# Shaping a minibinder for a Flavobacterium PrcB family protein

The target is a protease complex subunit PrcB family protein from an unclassified Flavobacterium. Its binding site consists mostly of loops, with a few strand residues.

Target sequence: MKKLVVVFFAILSLSCSDDSLPIPAASLTITPVLIDKGLIFNANYNGTQHGEVIVNQSDWDNFRNNYWVDGITVAEANNINFNTQMILLVFDSPRTTGGYDAVINSISENNLNIMVQVAYSGNGDATQMPTRPYHFVKIPKSTKPVVFQ

Starting binder, 81 residues: FSAEQLVKMLEEAVKGGASASMQKLLARQIIKKGDKNNDEALFKKAEKMLKDLQQNEDPEVRAMGEEVLKELEALLKIRAQ

This is the structural model for those sequences.
Amino acid sequence: MKKLVVVFFAILSLSCSDDSLPIPAASLTITPVLIDKGLIFNANYNGTQHGEVIVNQSDWDNFRNNYWVDGITVAEANNINFNTQMILLVFDSPRTTGGYDAVINSISENNLNIMVQVAYSGNGDATQMPTRPYHFVKIPKSTKPVVFQ
Amino acid sequence: FSAEQLVKMLEEAVKGGASASMQKLLARQIIKKGDKNNDEALFKKAEKMLKDLQQNEDPEVRAMGEEVLKELEALLKIRAQ
Repeated sequence: MKKLVVVFFAILSLSCSDDSLPIPAASLTITPVLIDKGLIFNANYNGTQHGEVIVNQSDWDNFRNNYWVDGITVAEANNINFNTQMILLVFDSPRTTGGYDAVINSISENNLNIMVQVAYSGNGDATQMPTRPYHFVKIPKSTKPVVFQ
Repeated sequence: FSAEQLVKMLEEAVKGGASASMQKLLARQIIKKGDKNNDEALFKKAEKMLKDLQQNEDPEVRAMGEEVLKELEALLKIRAQ
């Protein structure tokens, strides 16, 4: 009987290690609308793999004019209603060649957050052109925090 | 890069089988250069290159050629107003 009590007490101690994770409510898939996906030359913009959210026309215009001038002809970039929509930007790090990719794999919403799953992949190729992969989408506007992971 | 360099870079990227994303970047740079320099001959060259890409063996390159050709045609329509 003493051995069973000791084992039971130790098991209870170990089971407390999972108490740090919240249990999210049921999540809903968000289907994004593609703005554009591709490469740009210049990455004179925050030089890390990252995501960001644009919620108004002024910030979108500033981004386009200063950091995405190559997208001037992208029609969907001109078709955003910031009363009902917001933009997700995903960037890879700057690369010294082509051959890399940045992908939004999925977007979901739970009671706390909008969760964006991102994959960065690829290998350098022989192009010898500095590039930065990107993936821009629009989704329904939300006040929930957006988490890129 | 100059217009001539960009055209050569796209030609080499197509011949070497570079990704559709790389070819898209280069094609857009050529269009941008034509717009900046008001270069009608470069626009005609870009249009021909994009039409040829619509016949490429790679379906991703064909789709990219169609996409960027639509962008060029929309730009040229605006410029004509």

Initially, the binder's helix 2 lies against target Leu39, Ile40, Phe41 and Met129 and pairs with the target's acidic Asp36 and Asp70. Helix 1 also meets target Met129, while helix 4 reaches target Thr73. All structures and outcomes here are computed, not measured. Each round alters the best design so far, called the parent, and is judged against it.

## Round 1

Binder Ser21, in helix 2, rests against target Leu39. What is the impact of S21R on binding strength?

Predicted binding strength decreases sharply, and the parent stays. The arginine touches target Gly38 and Leu39 and forms a salt bridge with target Asp101, but approaches target Lys37. Its bulk, or repulsion from that lysine, may outweigh the bridge.

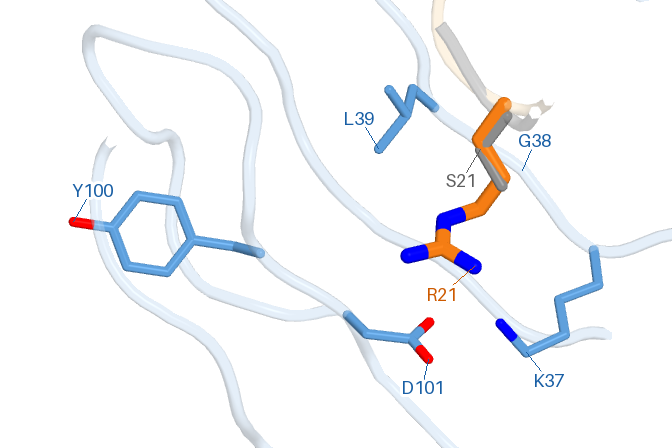
S21R near target Lys37, Leu39 and Asp101, with the old side chain gray, the new one orange and target residues blue. Dashes in these pictures mark polar contacts in a single prediction; the text counts only contacts that most of the models share.

## Round 2

Binder Ser21 touches target Leu39, binder Leu26 (helix 2) meets target Met129, and binder Glu71 (helix 4) hydrogen-bonds to target Thr73. What verdict would you give S21F, L26F and E71Y?

Very unfavourable; predicted binding goes far down. The variant cannot be placed reliably, so its contacts are unknown. Three aromatic rings may crowd the interface, but no single change can be blamed.

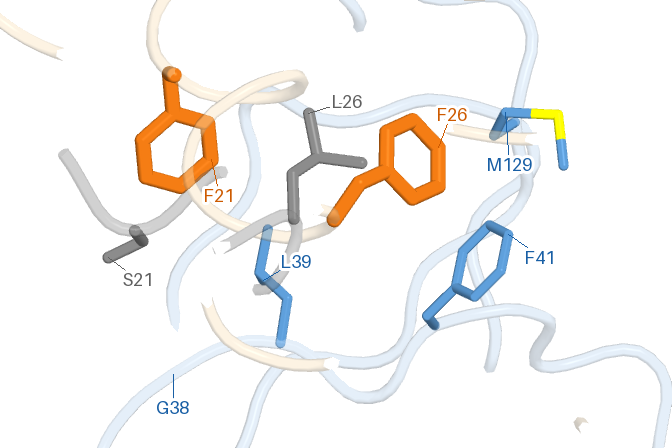
S21F and L26F with target Leu39, Phe41 and Met129.

## Round 3

Binder Gln29, in helix 2, touches target Phe41 and hydrogen-bonds to target Asp70, while binder Leu26 and Glu71 meet target Met129 and Thr73, respectively. Do L26S, Q29A and E71A reduce affinity?

Yes, predicted affinity seems to decrease greatly. No dependable bound arrangement emerges. Shortening all three side chains probably sacrifices both nonpolar packing and hydrogen bonds.

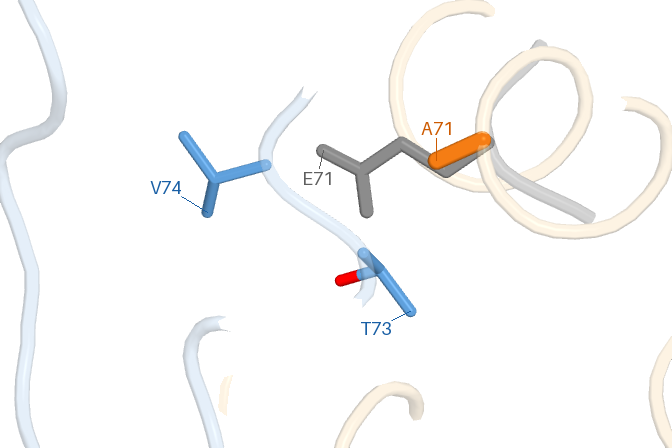
E71A beside target Thr73 and Val74.

## Round 4

Binder Leu25, in helix 2, nestles against target Leu39, Ile40 and Phe41. What outcome do you predict for complex formation with L25M?

Complex formation is predicted to be essentially unaffected, so the parent stays. Methionine keeps those partners and adds target Thr131. This nonpolar patch apparently accepts either hydrophobic side chain.

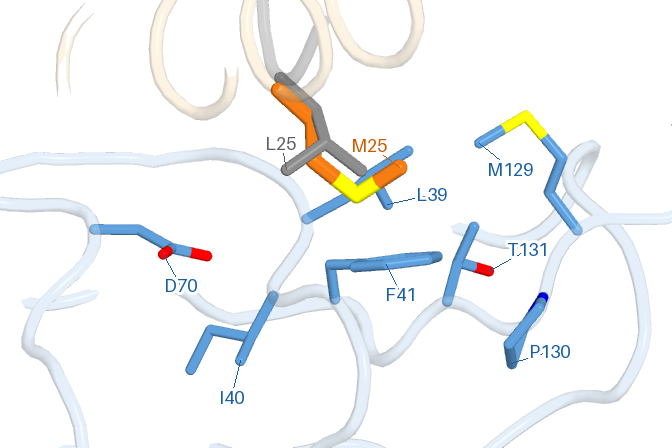
L25M among target Leu39, Ile40, Phe41 and Thr131.

## Round 5

Binder Lys32, in helix 2, forms a salt bridge with target Asp70. Say we introduce K32Y: gain, loss, or no real change in binding?

No real change is predicted, and the tyrosine is not kept. It lies against target Val69, Asp70 and Ile72, while binder Gln29 settles against target Asp70. The added packing may offset the lost bridge.

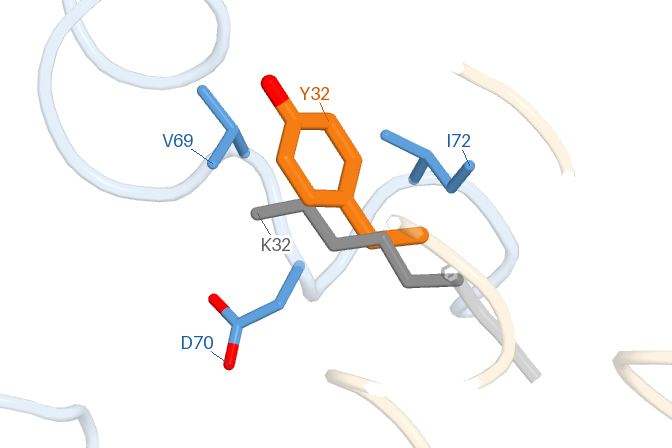
K32Y beside target Val69, Asp70 and Ile72.

## Round 6

Binder Gln29 contacts target Phe41 and hydrogen-bonds to target Asp70. How does Q29R affect binding strength?

Computed binding strength is about the same, leaving the parent in place. Arginine retains target Phe41 and forms a salt bridge with target Asp70, which binder Leu25 now also touches. However, binder Lys32 loses its bridge to that aspartate, so one charge pair seems simply to replace another.

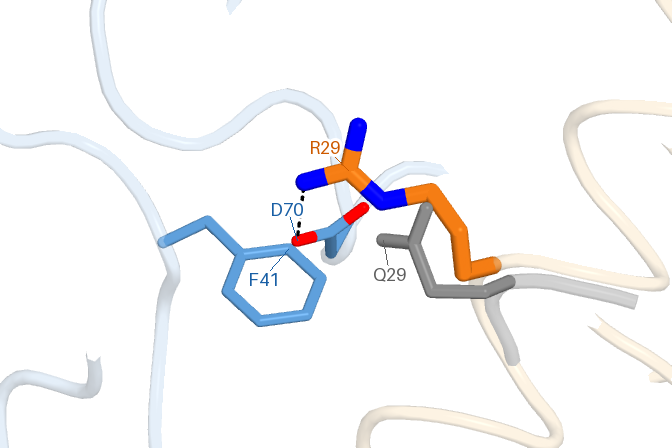
Q29R with target Phe41 and Asp70.

## Round 7

Binder Ala18, in a loop, has no lasting target contact, whereas binder Gln29 meets target Phe41 and Asp70. What is your verdict on A18S with Q29N?

Neutral; predicted binding is flat, and the pair is dropped. The serine grazes target Thr127. The shorter asparagine keeps target Phe41 but loses the hydrogen bond, and binder Lys32 reaches target Ile72. That bond may be dispensable, or the small gains may compensate.

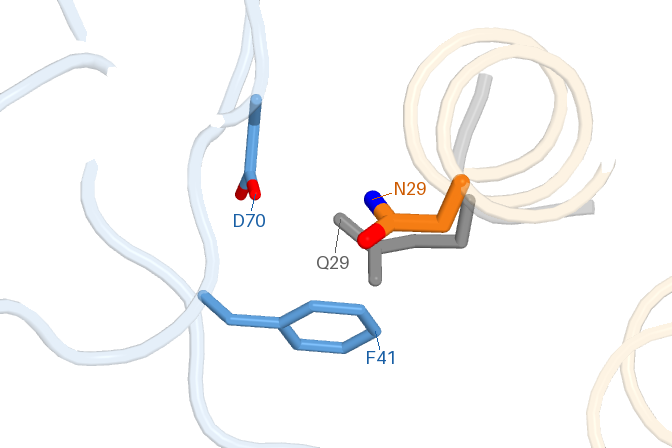
Q29N with target Phe41 and Asp70.

## Round 8

Binder Arg28, in helix 2, forms a salt bridge with target Asp36, while binder Ser21 and Leu26 touch target Leu39 and Met129, respectively. Do S21N, L26Q and R28E reduce affinity?

Yes, modelled affinity seems to fall steeply. The variant's placement is uncertain. Plausibly, glutamate repels target Asp36 and polar glutamine suits target Met129 poorly, though the three changes cannot be separated.

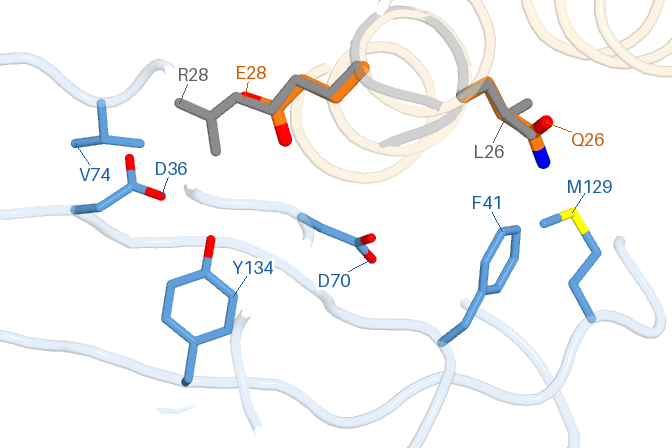
R28E and L26Q, overlaid on the parent's pose, near target Asp36, Phe41 and Met129.

## Round 9

Binder Gln29 and Lys32 both engage target Asp70, and binder Glu71 hydrogen-bonds to target Thr73. What do you predict for complex formation with Q29N, K32A and E71N?

Complex formation is predicted to be favoured, and this variant becomes the parent. Binder Asn29 fits against target Phe41 and Asp70, binder Ala32 touches that aspartate, and binder Asn71 hydrogen-bonds to the backbone of target Thr73. In addition, binder Arg28 bonds to target Asp70's backbone and binder Ile31 meets target Thr73. Together, the shorter side chains may let this target loop sit closer.

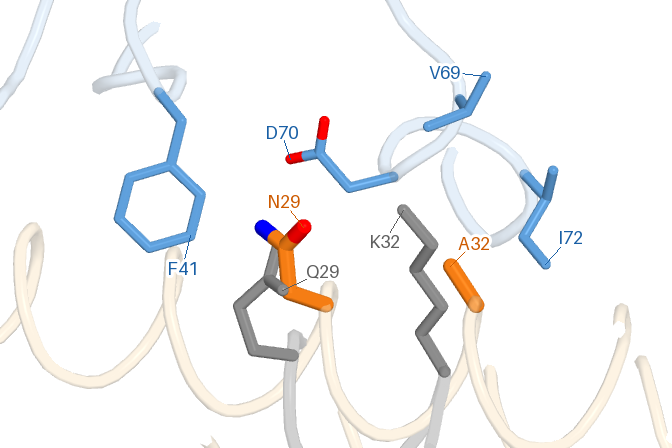
Q29N and K32A near target Phe41, Asp70 and Ile72.

## Round 10

In helix 4, binder Glu67 lies near the like-charged target Asp36, and binder Asn71 bonds to target Thr73's backbone. Say we make E67R and N71E: gain, loss, or no real change?

No real change in binding is expected, so the parent stands. The arginine finds no stable partner, the glutamate hydrogen-bonds to target Thr73, and binder Arg28 loses its backbone bond. Relief of repulsion might balance the lost backbone bonds, or each effect may be small.

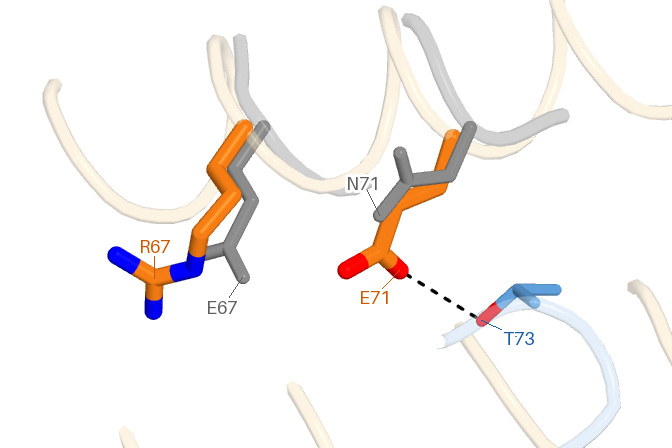
E67R and N71E with target Thr73.

## Round 11

Binder Leu6 (helix 1) touches target Phe41, and binder Met22 (helix 2) lies against target Thr127, Met129 and Thr131. What impact do L6P and M22Q have on binding strength?

Predicted binding strength decreases. The glutamine keeps its neighbours, adds target Leu39 and hydrogen-bonds to target Thr127, but the proline loses contact. Among other losses, binder Met9 leaves target Met129 and binder Lys24 no longer bridges to target Asp36. Proline may distort helix 1, although burying a polar amide could also cost.

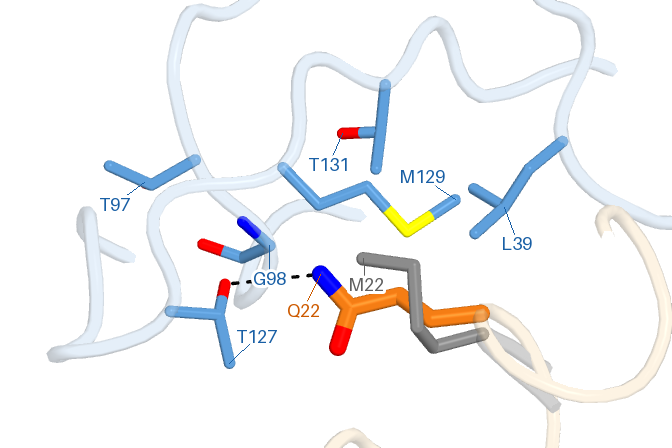
M22Q among target Leu39, Thr127, Met129 and Thr131.

## Round 12

Binder Ser21 still rests against target Leu39. What verdict would you give S21D?

Favourable; predicted binding goes up, and the change is carried forward. The contacts do not explain why: aspartate keeps target Leu39 but approaches the like-charged target Asp101, and binder Arg28 loses its backbone bond. A small acid might suit the start of the helix or the vicinity of target Lys37, consistent with arginine's poor showing.

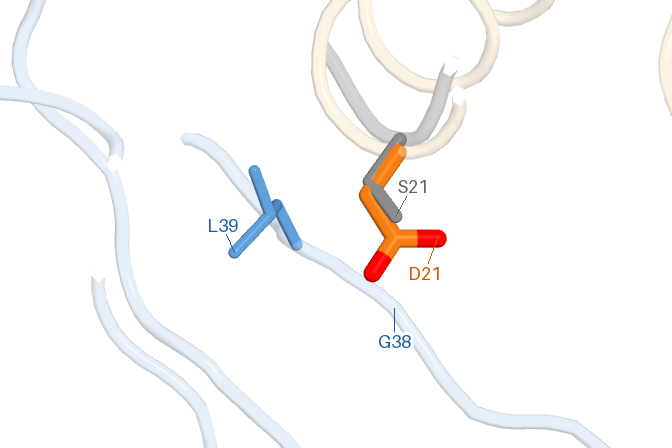
S21D beside target Gly38 and Leu39.

## Round 13

Binder Met9 (helix 1) touches target Met129, binder Leu26 meets target Phe41 and Met129, and binder Asp35 (helix 2) touches target Ile72. Do M9V, L26Q and D35F reduce affinity?

Yes, computed affinity seems to drop greatly. The phenylalanine retains target Ile72, but the valine loses contact and the glutamine only brushes target Met129. Binder Phe1, Leu25 and Asn29 all part from target Phe41, suggesting that the hydrophobic centre of the interface loosens.

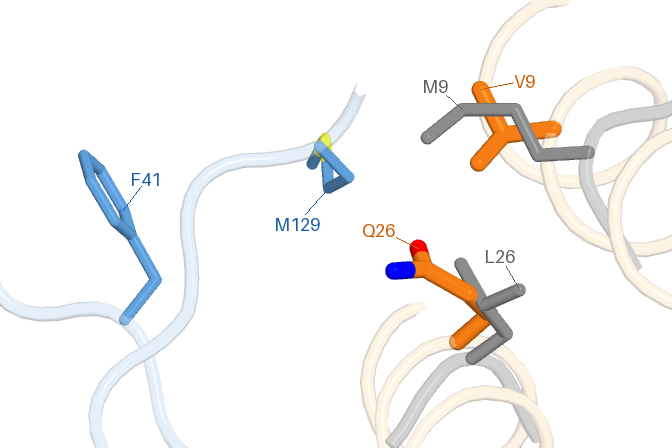
M9V and L26Q with target Phe41 and Met129.

## Round 14

Binder Leu25 covers target Leu39, Ile40 and Phe41, while binder Leu75 (helix 4) skims target Ile72 and Thr73. How will L25P and L75M affect complex formation?

Complex formation is predicted to be disfavoured. The proline misses target Ile40, and the methionine makes no lasting contact. Binder Phe1, Asp21 and Lys24 lose their respective holds on target Phe41, Leu39 and Lys37. Proline lacks a backbone amide hydrogen and may disturb helix 2, though it is not tested alone.

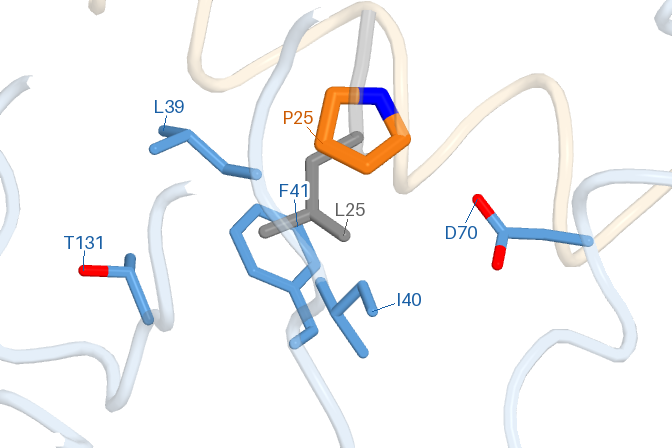
L25P near target Leu39, Ile40 and Phe41.

## Round 15

Binder Asn29 sits against target Phe41 and Asp70. Say we introduce N29W: gain, loss, or no real change in binding?

A loss is predicted. Tryptophan keeps both partners, but binder Ala32 loses contact with target Asp70 as binder Arg28 gains it. Since glutamine and arginine are tolerated here in earlier rounds, the ring's rigid bulk is a likelier problem than length.

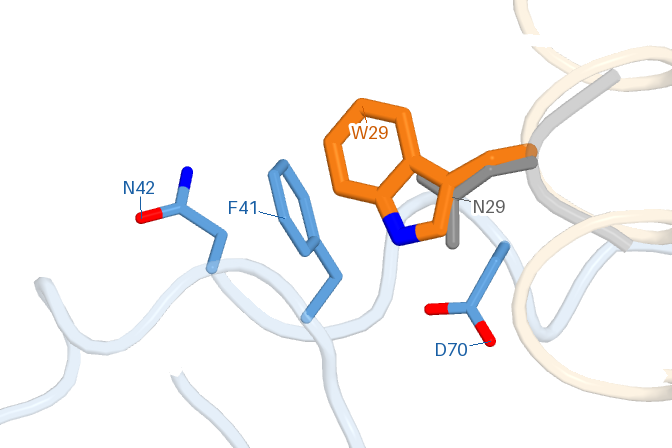
N29W beside target Phe41, Asn42 and Asp70.

## Round 16

Binder Met9 touches target Met129, while binder Lys24 pairs with target Asp36 and hydrogen-bonds to target Lys37's backbone. What is the impact of M9W and K24E on binding strength?

Predicted binding strength decreases sharply. The tryptophan reaches target Phe41 and Met129, but the glutamate loses both of lysine's interactions and sits near target Asp36. Binder Arg28 also abandons that aspartate for target Thr73. Charge repulsion is a plausible cause, although tryptophan's size may contribute.

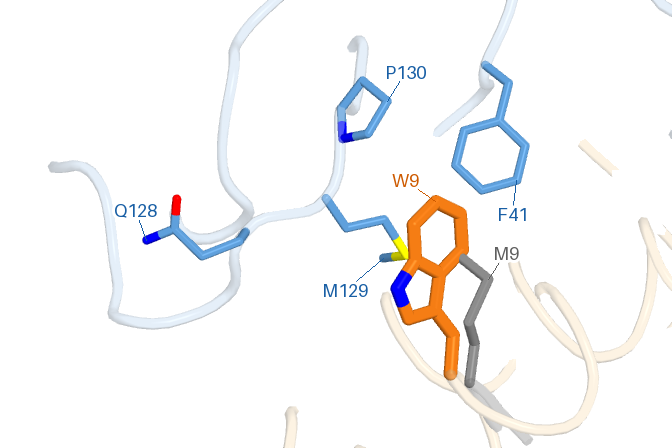
M9W with target Phe41 and Met129.

## Round 17

Binder Leu25 contacts target Leu39, Ile40 and Phe41, and binder Glu67 remains near target Asp36. What is your verdict on L25M with E67Q?

Favourable; predicted binding goes up, and both changes are kept. The methionine adds target Met129, binder Met9 gains target Phe41, and the glutamine removes a like-charge pairing without making a lasting contact. Better packing and reduced repulsion may cooperate. Neither change earns sole credit, since on earlier parents both L25M alone and E67R with N71E are neutral.

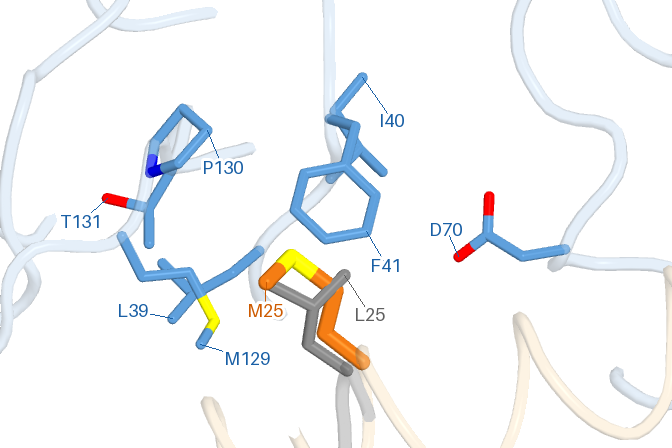
L25M among target Leu39, Ile40, Phe41 and Met129.

## What the target asks of a binder

The best design comes from round 17 and carries S21D, L25M, Q29N, K32A, E67Q and E71N. It is predicted to bind far better than the start, with a confidently modelled interface.

Final sequence: FSAEQLVKMLEEAVKGGASADMQKMLARNIIAKGDKNNDEALFKKAEKMLKDLQQNEDPEVRAMGEQVLKNLEALLKIRAQ

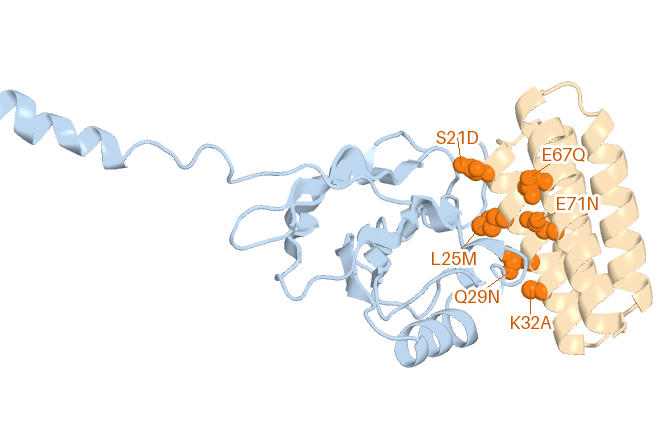
The final complex, with the target pale blue, the binder pale orange and side chains that differ from the start as orange spheres.

The predictions favour a hydrophobic centre, with binder Met9, Met22, Met25 and Leu26, joined by Phe1, covering the patch around target Leu39, Phe41 and Met129. Near target Asp36, they favour positive side chains at binder positions 24 and 28 and, alongside binder Met25, a neutral amide at 67. Aspartate does best of the residues tried at binder position 21. Against the target loop from Asp70 to Thr73, the compact set of binder Asn29, Ala32 and Asn71 is preferred, with binder Ile31 and Asp35 adding contact.

The predictions disfavour arginine at binder position 21 and tryptophan at 29. Less directly, because these changes come in combinations, they argue against helical prolines, acids facing target Asp36, and shorter or more polar side chains in the hydrophobic centre.